# Reshaping a minibinder for a DUF2089 protein

Our target is a DUF2089 domain-containing protein from Planctomycetota, or possibly one domain of it. Its binding site spans several helices and their connecting loops, mixing leucines and aromatic rings with polar and charged side chains.

Here is the target: MDKTQTQRENWLDVLSEEDSAFLKRFLLASGSLKQLAKEYDVSYPTVRARLDRLIEKVQSYEQEHTKSEFERILLATYAEGNLSRETMKVLIRAYQNETAAE

And here is our starting minibinder, 94 residues long: SLSAAEYVQKGLDIVLKFRATGNKDEEAEKKADKEARKYFEKGIATNDPAIVAVILKFAEEHLRPDEYAEGEEATEEDEKRFEKRMKEHAKESQ

Every structure and change in binding we discuss is computed, not measured. Each round makes one or two swaps in the incumbent, our best design so far.

## Tyrosine 68 to phenylalanine

We begin in a binder loop, where Tyr68 rests against target Tyr44. Tyrosine 68 to phenylalanine: predicted binding holds about steady versus the incumbent, which stays. Phenylalanine keeps the same contact, suggesting that the hydroxyl contributes little.

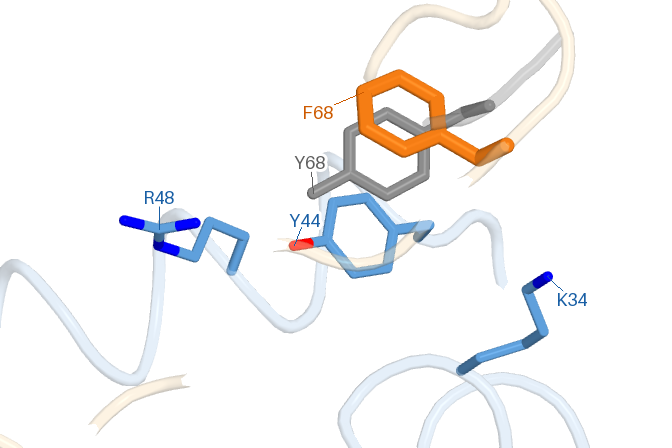
Tyrosine 68 (gray) to phenylalanine (orange), with target Lys34, Tyr44 and Arg48 in blue. In every panel, a dashed line is a polar contact in that particular model; a bond that most other predictions lack is treated as absent in the text.

## Valine 8 to isoleucine, leucine 63 to glutamine

The binder's Val8, in helix 1, touches target Leu27, while its loop residue Leu63 sits among target Phe26, Leu33, Arg48 and Leu51. We assess binding with both swaps; the variant is predicted to bind about as strongly as the incumbent, and neither is kept.

Ile8 retains valine's contact. Gln63 trades its packing for a hydrogen bond to target Arg48, and binder Phe58 picks up target Ser30. Gains and losses may cancel.

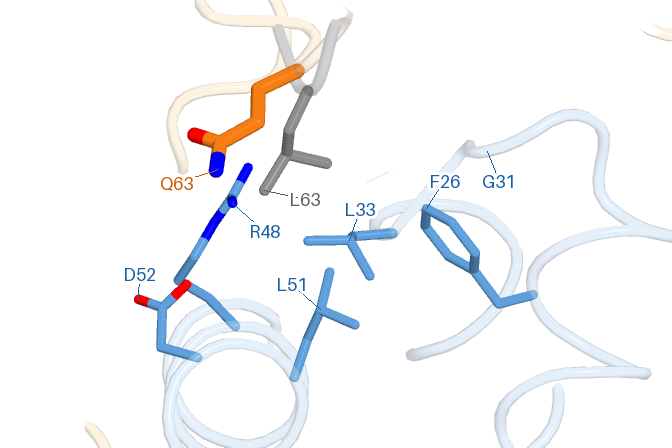
Leucine 63 to glutamine, with target Phe26, Leu33, Arg48 and Leu51.

## Isoleucine 55 to lysine

In binder helix 3, Ile55 nestles against target Leu23, Phe26 and Leu27. Relative to the incumbent, lysine here seems to strongly disfavor complex formation in the model, so isoleucine stays. The variant cannot be reliably placed on the target. The likely trouble is burying a charge among hydrophobic side chains, which cannot replace the water it gives up.

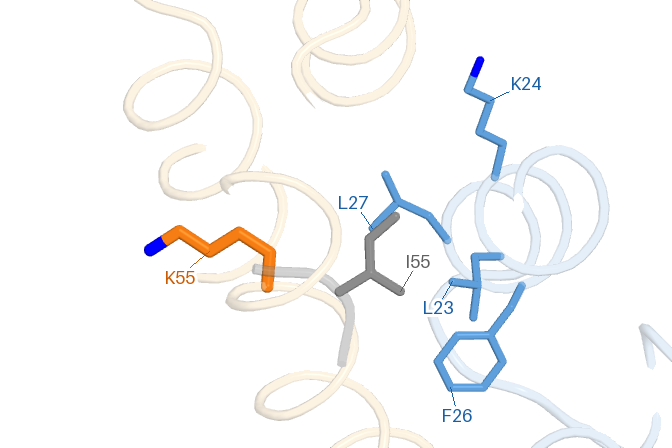
Isoleucine 55 to lysine, overlaid on the earlier design's pose, with target Leu23, Lys24, Phe26 and Leu27.

## Lysine 87 to glutamate

Over in binder helix 4, Lys87 lies against target Glu18. Lysine 87 to glutamate: computed binding is roughly level with the incumbent's, and we keep lysine. The contact persists, now between like charges. Perhaps surrounding water softens the repulsion.

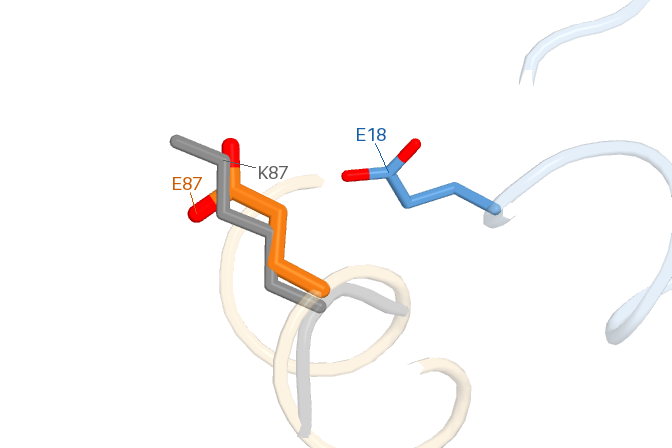
Lysine 87 to glutamate, beside target Glu18.

## Phenylalanine 82 to alanine

On the same binder helix, Phe82 contacts target Phe22, Tyr40, Val42, Thr46 and Arg50. The alanine variant is expected to bind about as strongly as the incumbent, and is not adopted.

Alanine only grazes target Val42 and Thr46, and binder Asp78 and Ala90 lose contacts too. The contacts do not explain why so much lost packing costs so little.

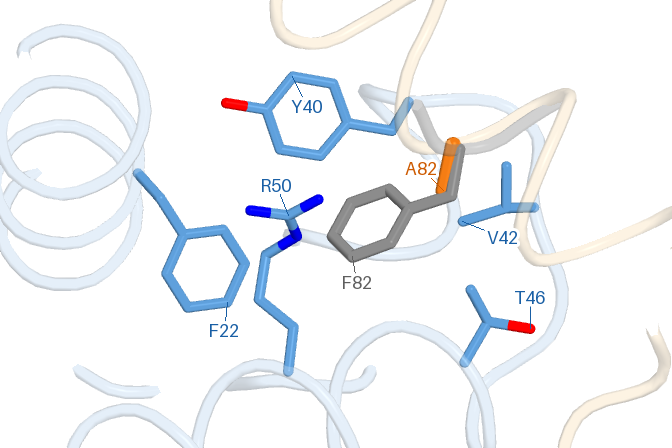
Phenylalanine 82 to alanine, with target Phe22, Tyr40, Val42, Thr46 and Arg50.

## Methionine 86 to glutamine

One turn along, binder Met86 touches target Glu18, Phe22, Tyr40 and Arg50. Relative to the incumbent, glutamine seems to leave modelled complex formation essentially unaffected, so methionine remains. Only the contact with target Glu18 survives, hinting that the rest of this residue's packing is dispensable.

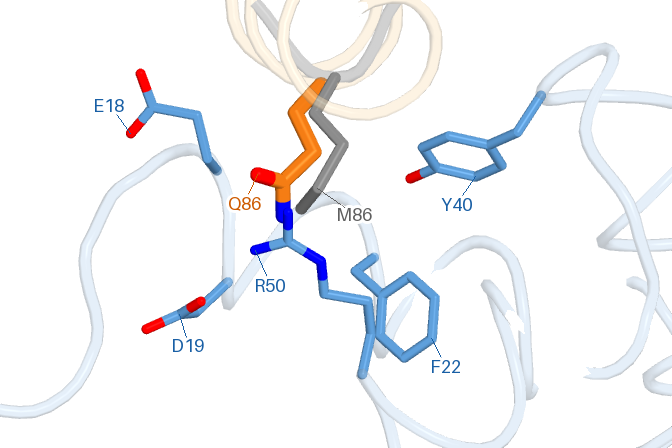
Methionine 86 to glutamine, with target Glu18, Phe22, Tyr40 and Arg50.

## Aspartate 33 to asparagine, alanine 53 to tryptophan

The binder's Asp33, in helix 2, hydrogen-bonds to target Ser30, and its Ala53, in helix 3, touches target Trp11. Both swaps together: predicted binding improves over the incumbent, and we carry them forward.

Asn33 keeps the hydrogen bond and also packs against that serine. Trp53 spreads across target Trp11, Val58 and Glu62. Elsewhere, binder Ala5 and Glu6 reach target Tyr78 and Gly81, and binder Asp48 forms a salt bridge with target Arg85, though binder Ile44 leaves target Leu27. The large ring plausibly covers surface that alanine cannot reach, but we cannot credit either swap alone.

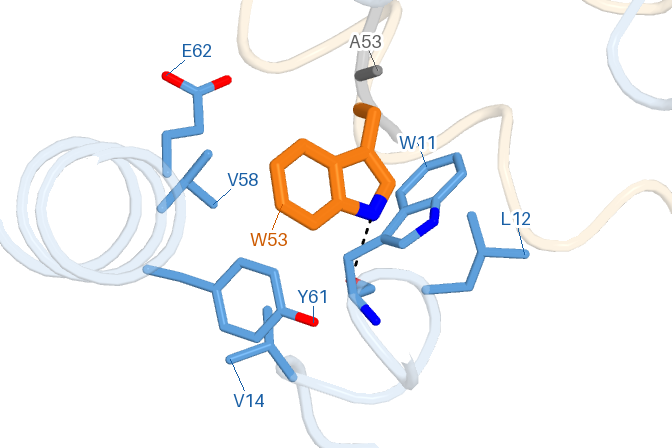
Alanine 53 to tryptophan, with the old binder overlaid on the new pose, near target Trp11, Val58 and Glu62.

## Arginine 85 to leucine

Arg85, in binder helix 4, leans on target Tyr40 and hydrogen-bonds to the backbone of target Glu39. We assess the leucine variant; it is predicted to bind more strongly than the incumbent, and takes its place.

Leu85 keeps only the tyrosine contact. Binder Arg81 gains a hydrogen bond to that tyrosine's backbone and binder Met86 reaches target Arg25, while binder Glu60 lets go of target Gln59. A less flexible, nonpolar side chain may suit the aromatic ring, although the surrounding shifts could also contribute.

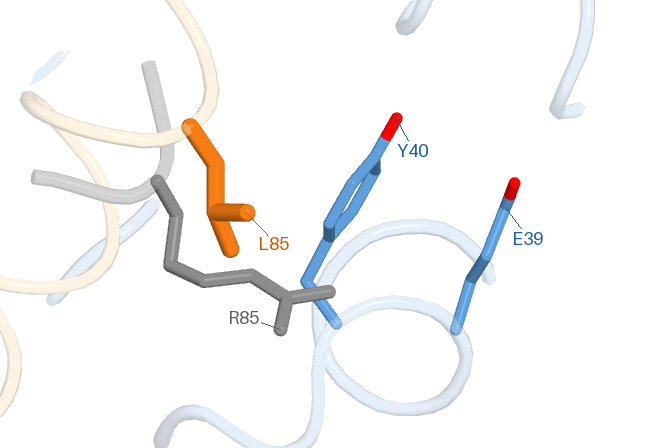
Arginine 85 to leucine, with target Glu39 and Tyr40.

## Glutamate 67 to tyrosine, aspartate 78 to tyrosine

The binder's loop residue Glu67 just brushes target Lys34 and Tyr44. Its Asp78, in helix 4, touches target Val42 and Thr46 and hydrogen-bonds to the backbone of target Ser43. Relative to the incumbent, the pair is predicted to strongly disfavor complex formation, and we drop both.

Tyr67 finds target Leu33, but Tyr78 makes no lasting contact. Losing aspartate's backbone bond might matter, yet that bond also disappears in the Ala82 variant without evident cost, so the cause remains open.

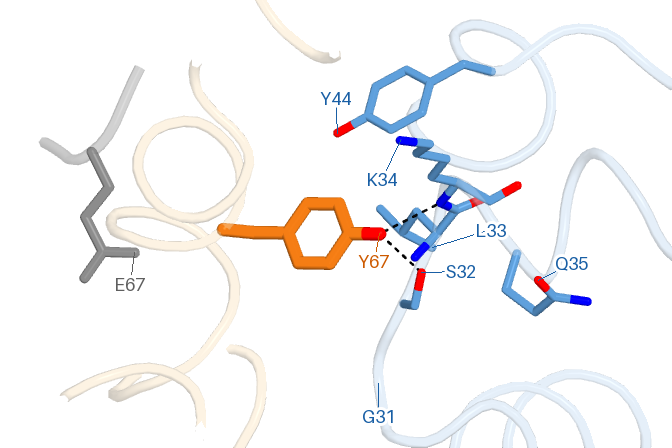
Glutamate 67 to tyrosine, with the old binder overlaid on the new pose, near target Leu33, Lys34 and Tyr44.

## Arginine 81 to tyrosine

Arg81, in binder helix 4, hydrogen-bonds to the target backbone at Tyr40 and Asp41. Arginine 81 to tyrosine: predicted binding deteriorates versus the incumbent, so arginine stays. The ring rests on target Val42, and those bonds are gone. Arginine's long reach and hydrogen-bond donors probably suit backbone carbonyls better.

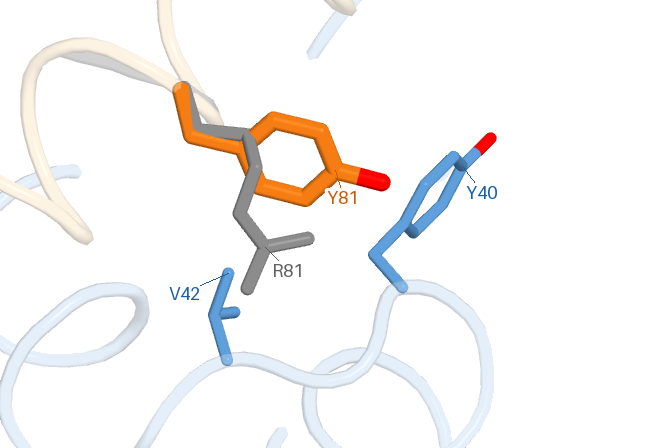
Arginine 81 to tyrosine, with the old binder overlaid on the new pose, near target Tyr40 and Val42.

## Leucine 63 to aspartate, alanine 90 to phenylalanine

The binder's loop residue Leu63 now touches target Leu33, Arg48 and Leu51, and its Ala90, in helix 4, touches target Glu17. This variant is expected to bind less strongly than the incumbent, and we set it aside.

Asp63 forms a salt bridge with target Arg48, while Phe90 keeps alanine's partner. Since the Gln63 variant holds level, a charge near the target's leucines may cost more than lost packing does, but the phenylalanine could also be responsible.

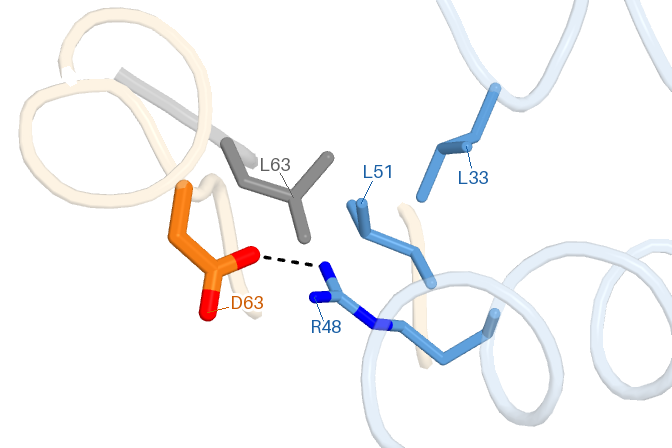
Leucine 63 to aspartate, with target Leu33, Arg48 and Leu51.

## Isoleucine 55 to glutamate

Back in binder helix 3, Ile55 still sits against target Leu23, Phe26 and Leu27. Relative to the incumbent, glutamate seems to sharply disfavor modelled complex formation, and is rejected. It finds no stable partner, and binder Val8 loses target Leu27. With both charges faring badly, we infer that this patch needs a nonpolar side chain.

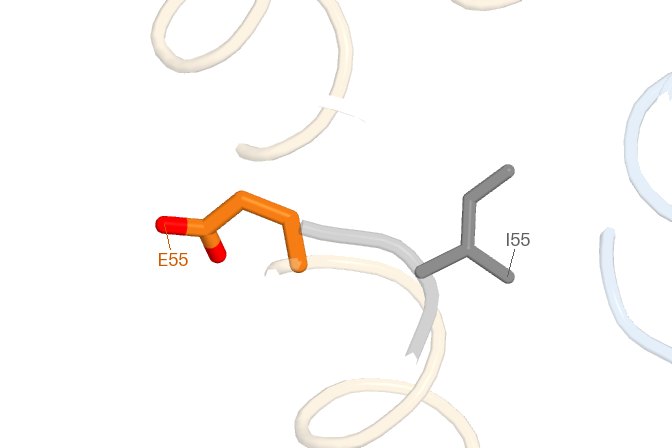
Isoleucine 55 to glutamate, with the old binder overlaid on the new pose and no target residue near enough to draw.

## Glutamate 6 to aspartate, glutamate 41 to alanine

The binder's Glu6, in helix 1, now has no consistent target contact, and its Glu41, in helix 2, only skims target Leu28. Both swaps together: computed binding deteriorates greatly versus the incumbent, and neither is kept.

Neither new residue settles against the target. Binder Trp53, Val54 and Leu63 lose target Leu75, Ala79 and Arg48, respectively, but the contacts offer no clear explanation for so large a drop.

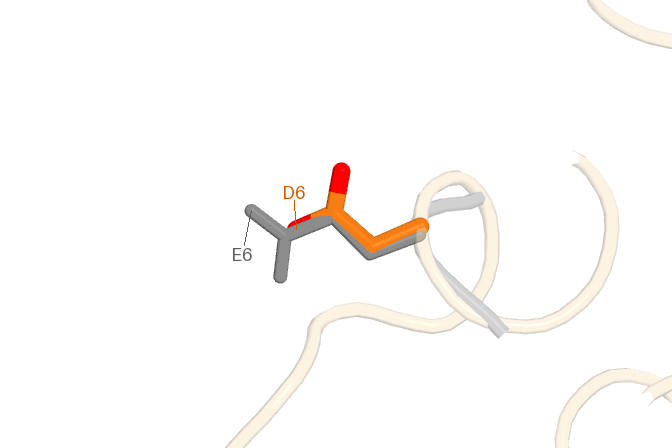
Glutamate 6 to aspartate, with the old binder overlaid on the new pose and no target residue within drawing range.

## Phenylalanine 40 to glutamine

Phe40, in binder helix 2, lies against target Leu27. We assess the glutamine variant; it is predicted to bind about as strongly as the incumbent, which stays. Glutamine touches the same leucine, so this contact apparently does not need a ring.

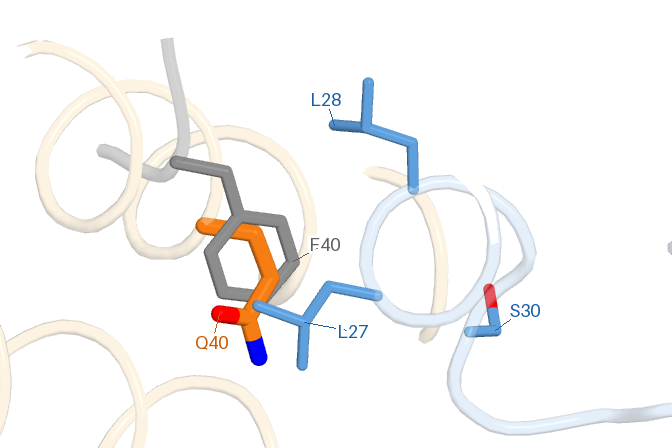
Phenylalanine 40 to glutamine, with target Leu27, Leu28 and Ser30.

## Valine 8 to arginine, phenylalanine 82 to methionine

In binder helix 1, Val8 touches target Leu27; in helix 4, Phe82 meets target Phe22, Tyr40, Val42, Val47 and Arg50. Relative to the incumbent, these swaps are predicted to heavily disfavor complex formation, and both are discarded.

No trustworthy pose emerges. Because position 82 tolerates alanine in the starting design, suspicion falls on arginine's charge beside the target leucine, though this round does not isolate it.

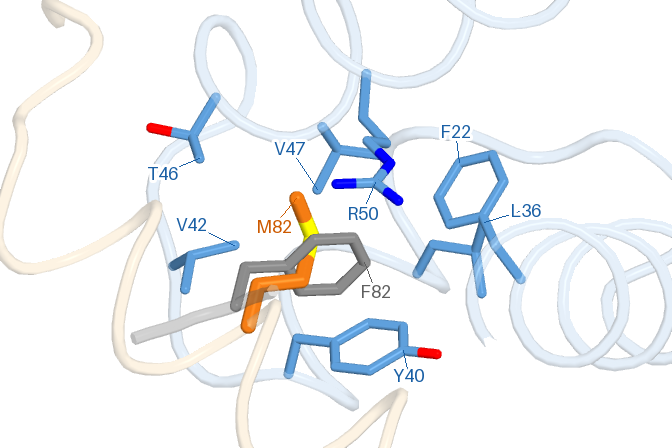
Phenylalanine 82 to methionine, with target Phe22, Tyr40, Val42, Val47 and Arg50.

## Valine 52 to tyrosine

Val52, in binder helix 3, contacts target Leu15 and Ser20. Valine 52 to tyrosine: predicted binding improves, giving us a new incumbent.

Tyrosine keeps those partners and extends to target Leu23 and Lys24. Binder Pro49 also meets target Leu12, and binder Ser93 hydrogen-bonds to target Lys24. The ring likely fills space that valine leaves open, lying against leucine and the hydrocarbon stretch of lysine.

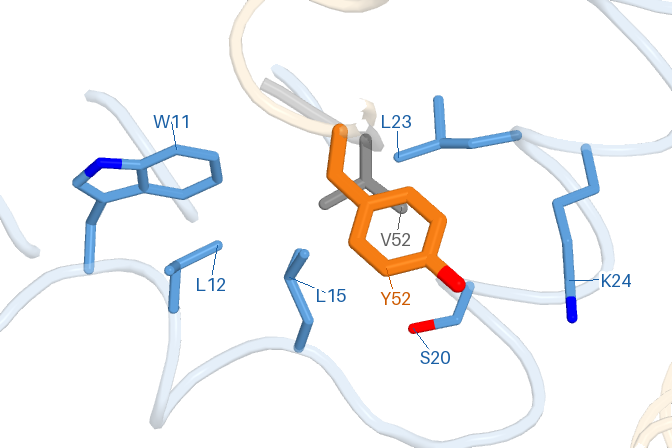
Valine 52 to tyrosine, with target Leu15, Ser20, Leu23 and Lys24.

## Arginine 37 to methionine

Arg37, in binder helix 2, rests on target Leu28 and hydrogen-bonds to its backbone, close to the like charge of target Arg25. The methionine variant is expected to bind far less strongly than the incumbent, so we keep arginine.

Methionine touches target Lys24 and Leu28 but lacks the backbone bond, and binder Leu12 and Val15 lose target Leu27 and Ser30. That bond may help seat the binder, outweighing the nearby repulsion.

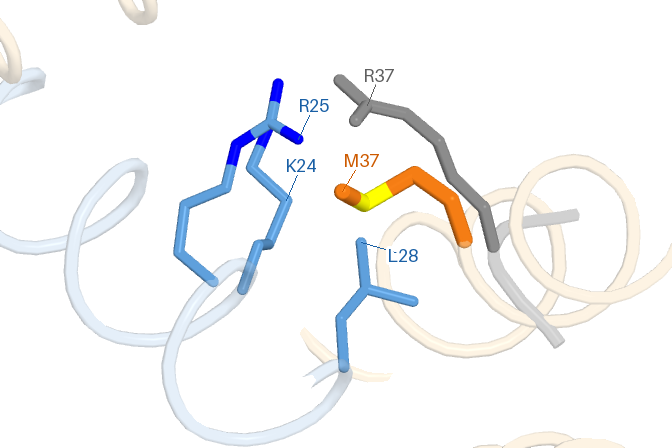
Arginine 37 to methionine, with the old binder overlaid on the new pose, near target Lys24, Arg25 and Leu28.

## What this target wants

Our best design combines aspartate 33 to asparagine, valine 52 to tyrosine, alanine 53 to tryptophan and arginine 85 to leucine. Its predicted binding is far better than the starting design's, and its interface is modelled with confidence.

Here is its sequence: SLSAAEYVQKGLDIVLKFRATGNKDEEAEKKANKEARKYFEKGIATNDPAIYWVILKFAEEHLRPDEYAEGEEATEEDEKRFEKLMKEHAKESQ

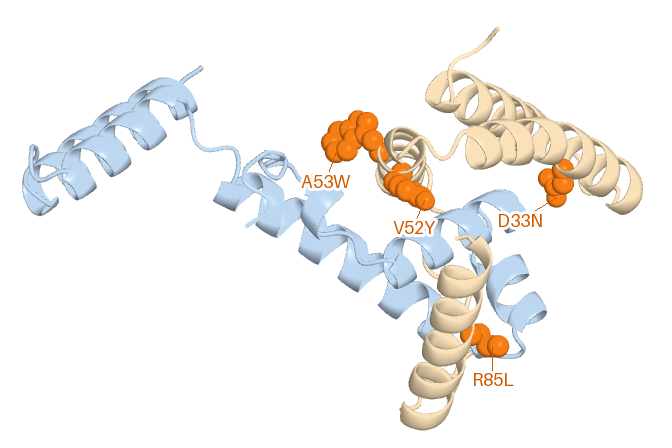
The final complex, with the target pale blue, the binder pale orange and the changed side chains as orange spheres.

The predictions favor a hydrophobic center, with binder Ile55 against target Leu23, Phe26 and Leu27, and probably a nonpolar residue at binder position 8. Beside it they favor large aromatics: binder Tyr52, and Trp53 in company with Asn33. Against target Tyr40, they prefer leucine to arginine at binder position 85. They also favor keeping binder Arg37 and Arg81, which hydrogen-bond to the target's backbone, and more tentatively Asp78.

Binder positions 40, 68, 82, 86 and 87 tolerate the single swaps tried, so extensive contact need not mean importance. What the predictions tell us to avoid is charge at binder position 55 and, less certainly because those swaps come in pairs, arginine at 8 or aspartate at 63. Where this target presents a hydrophobic patch, they favor an uncharged partner.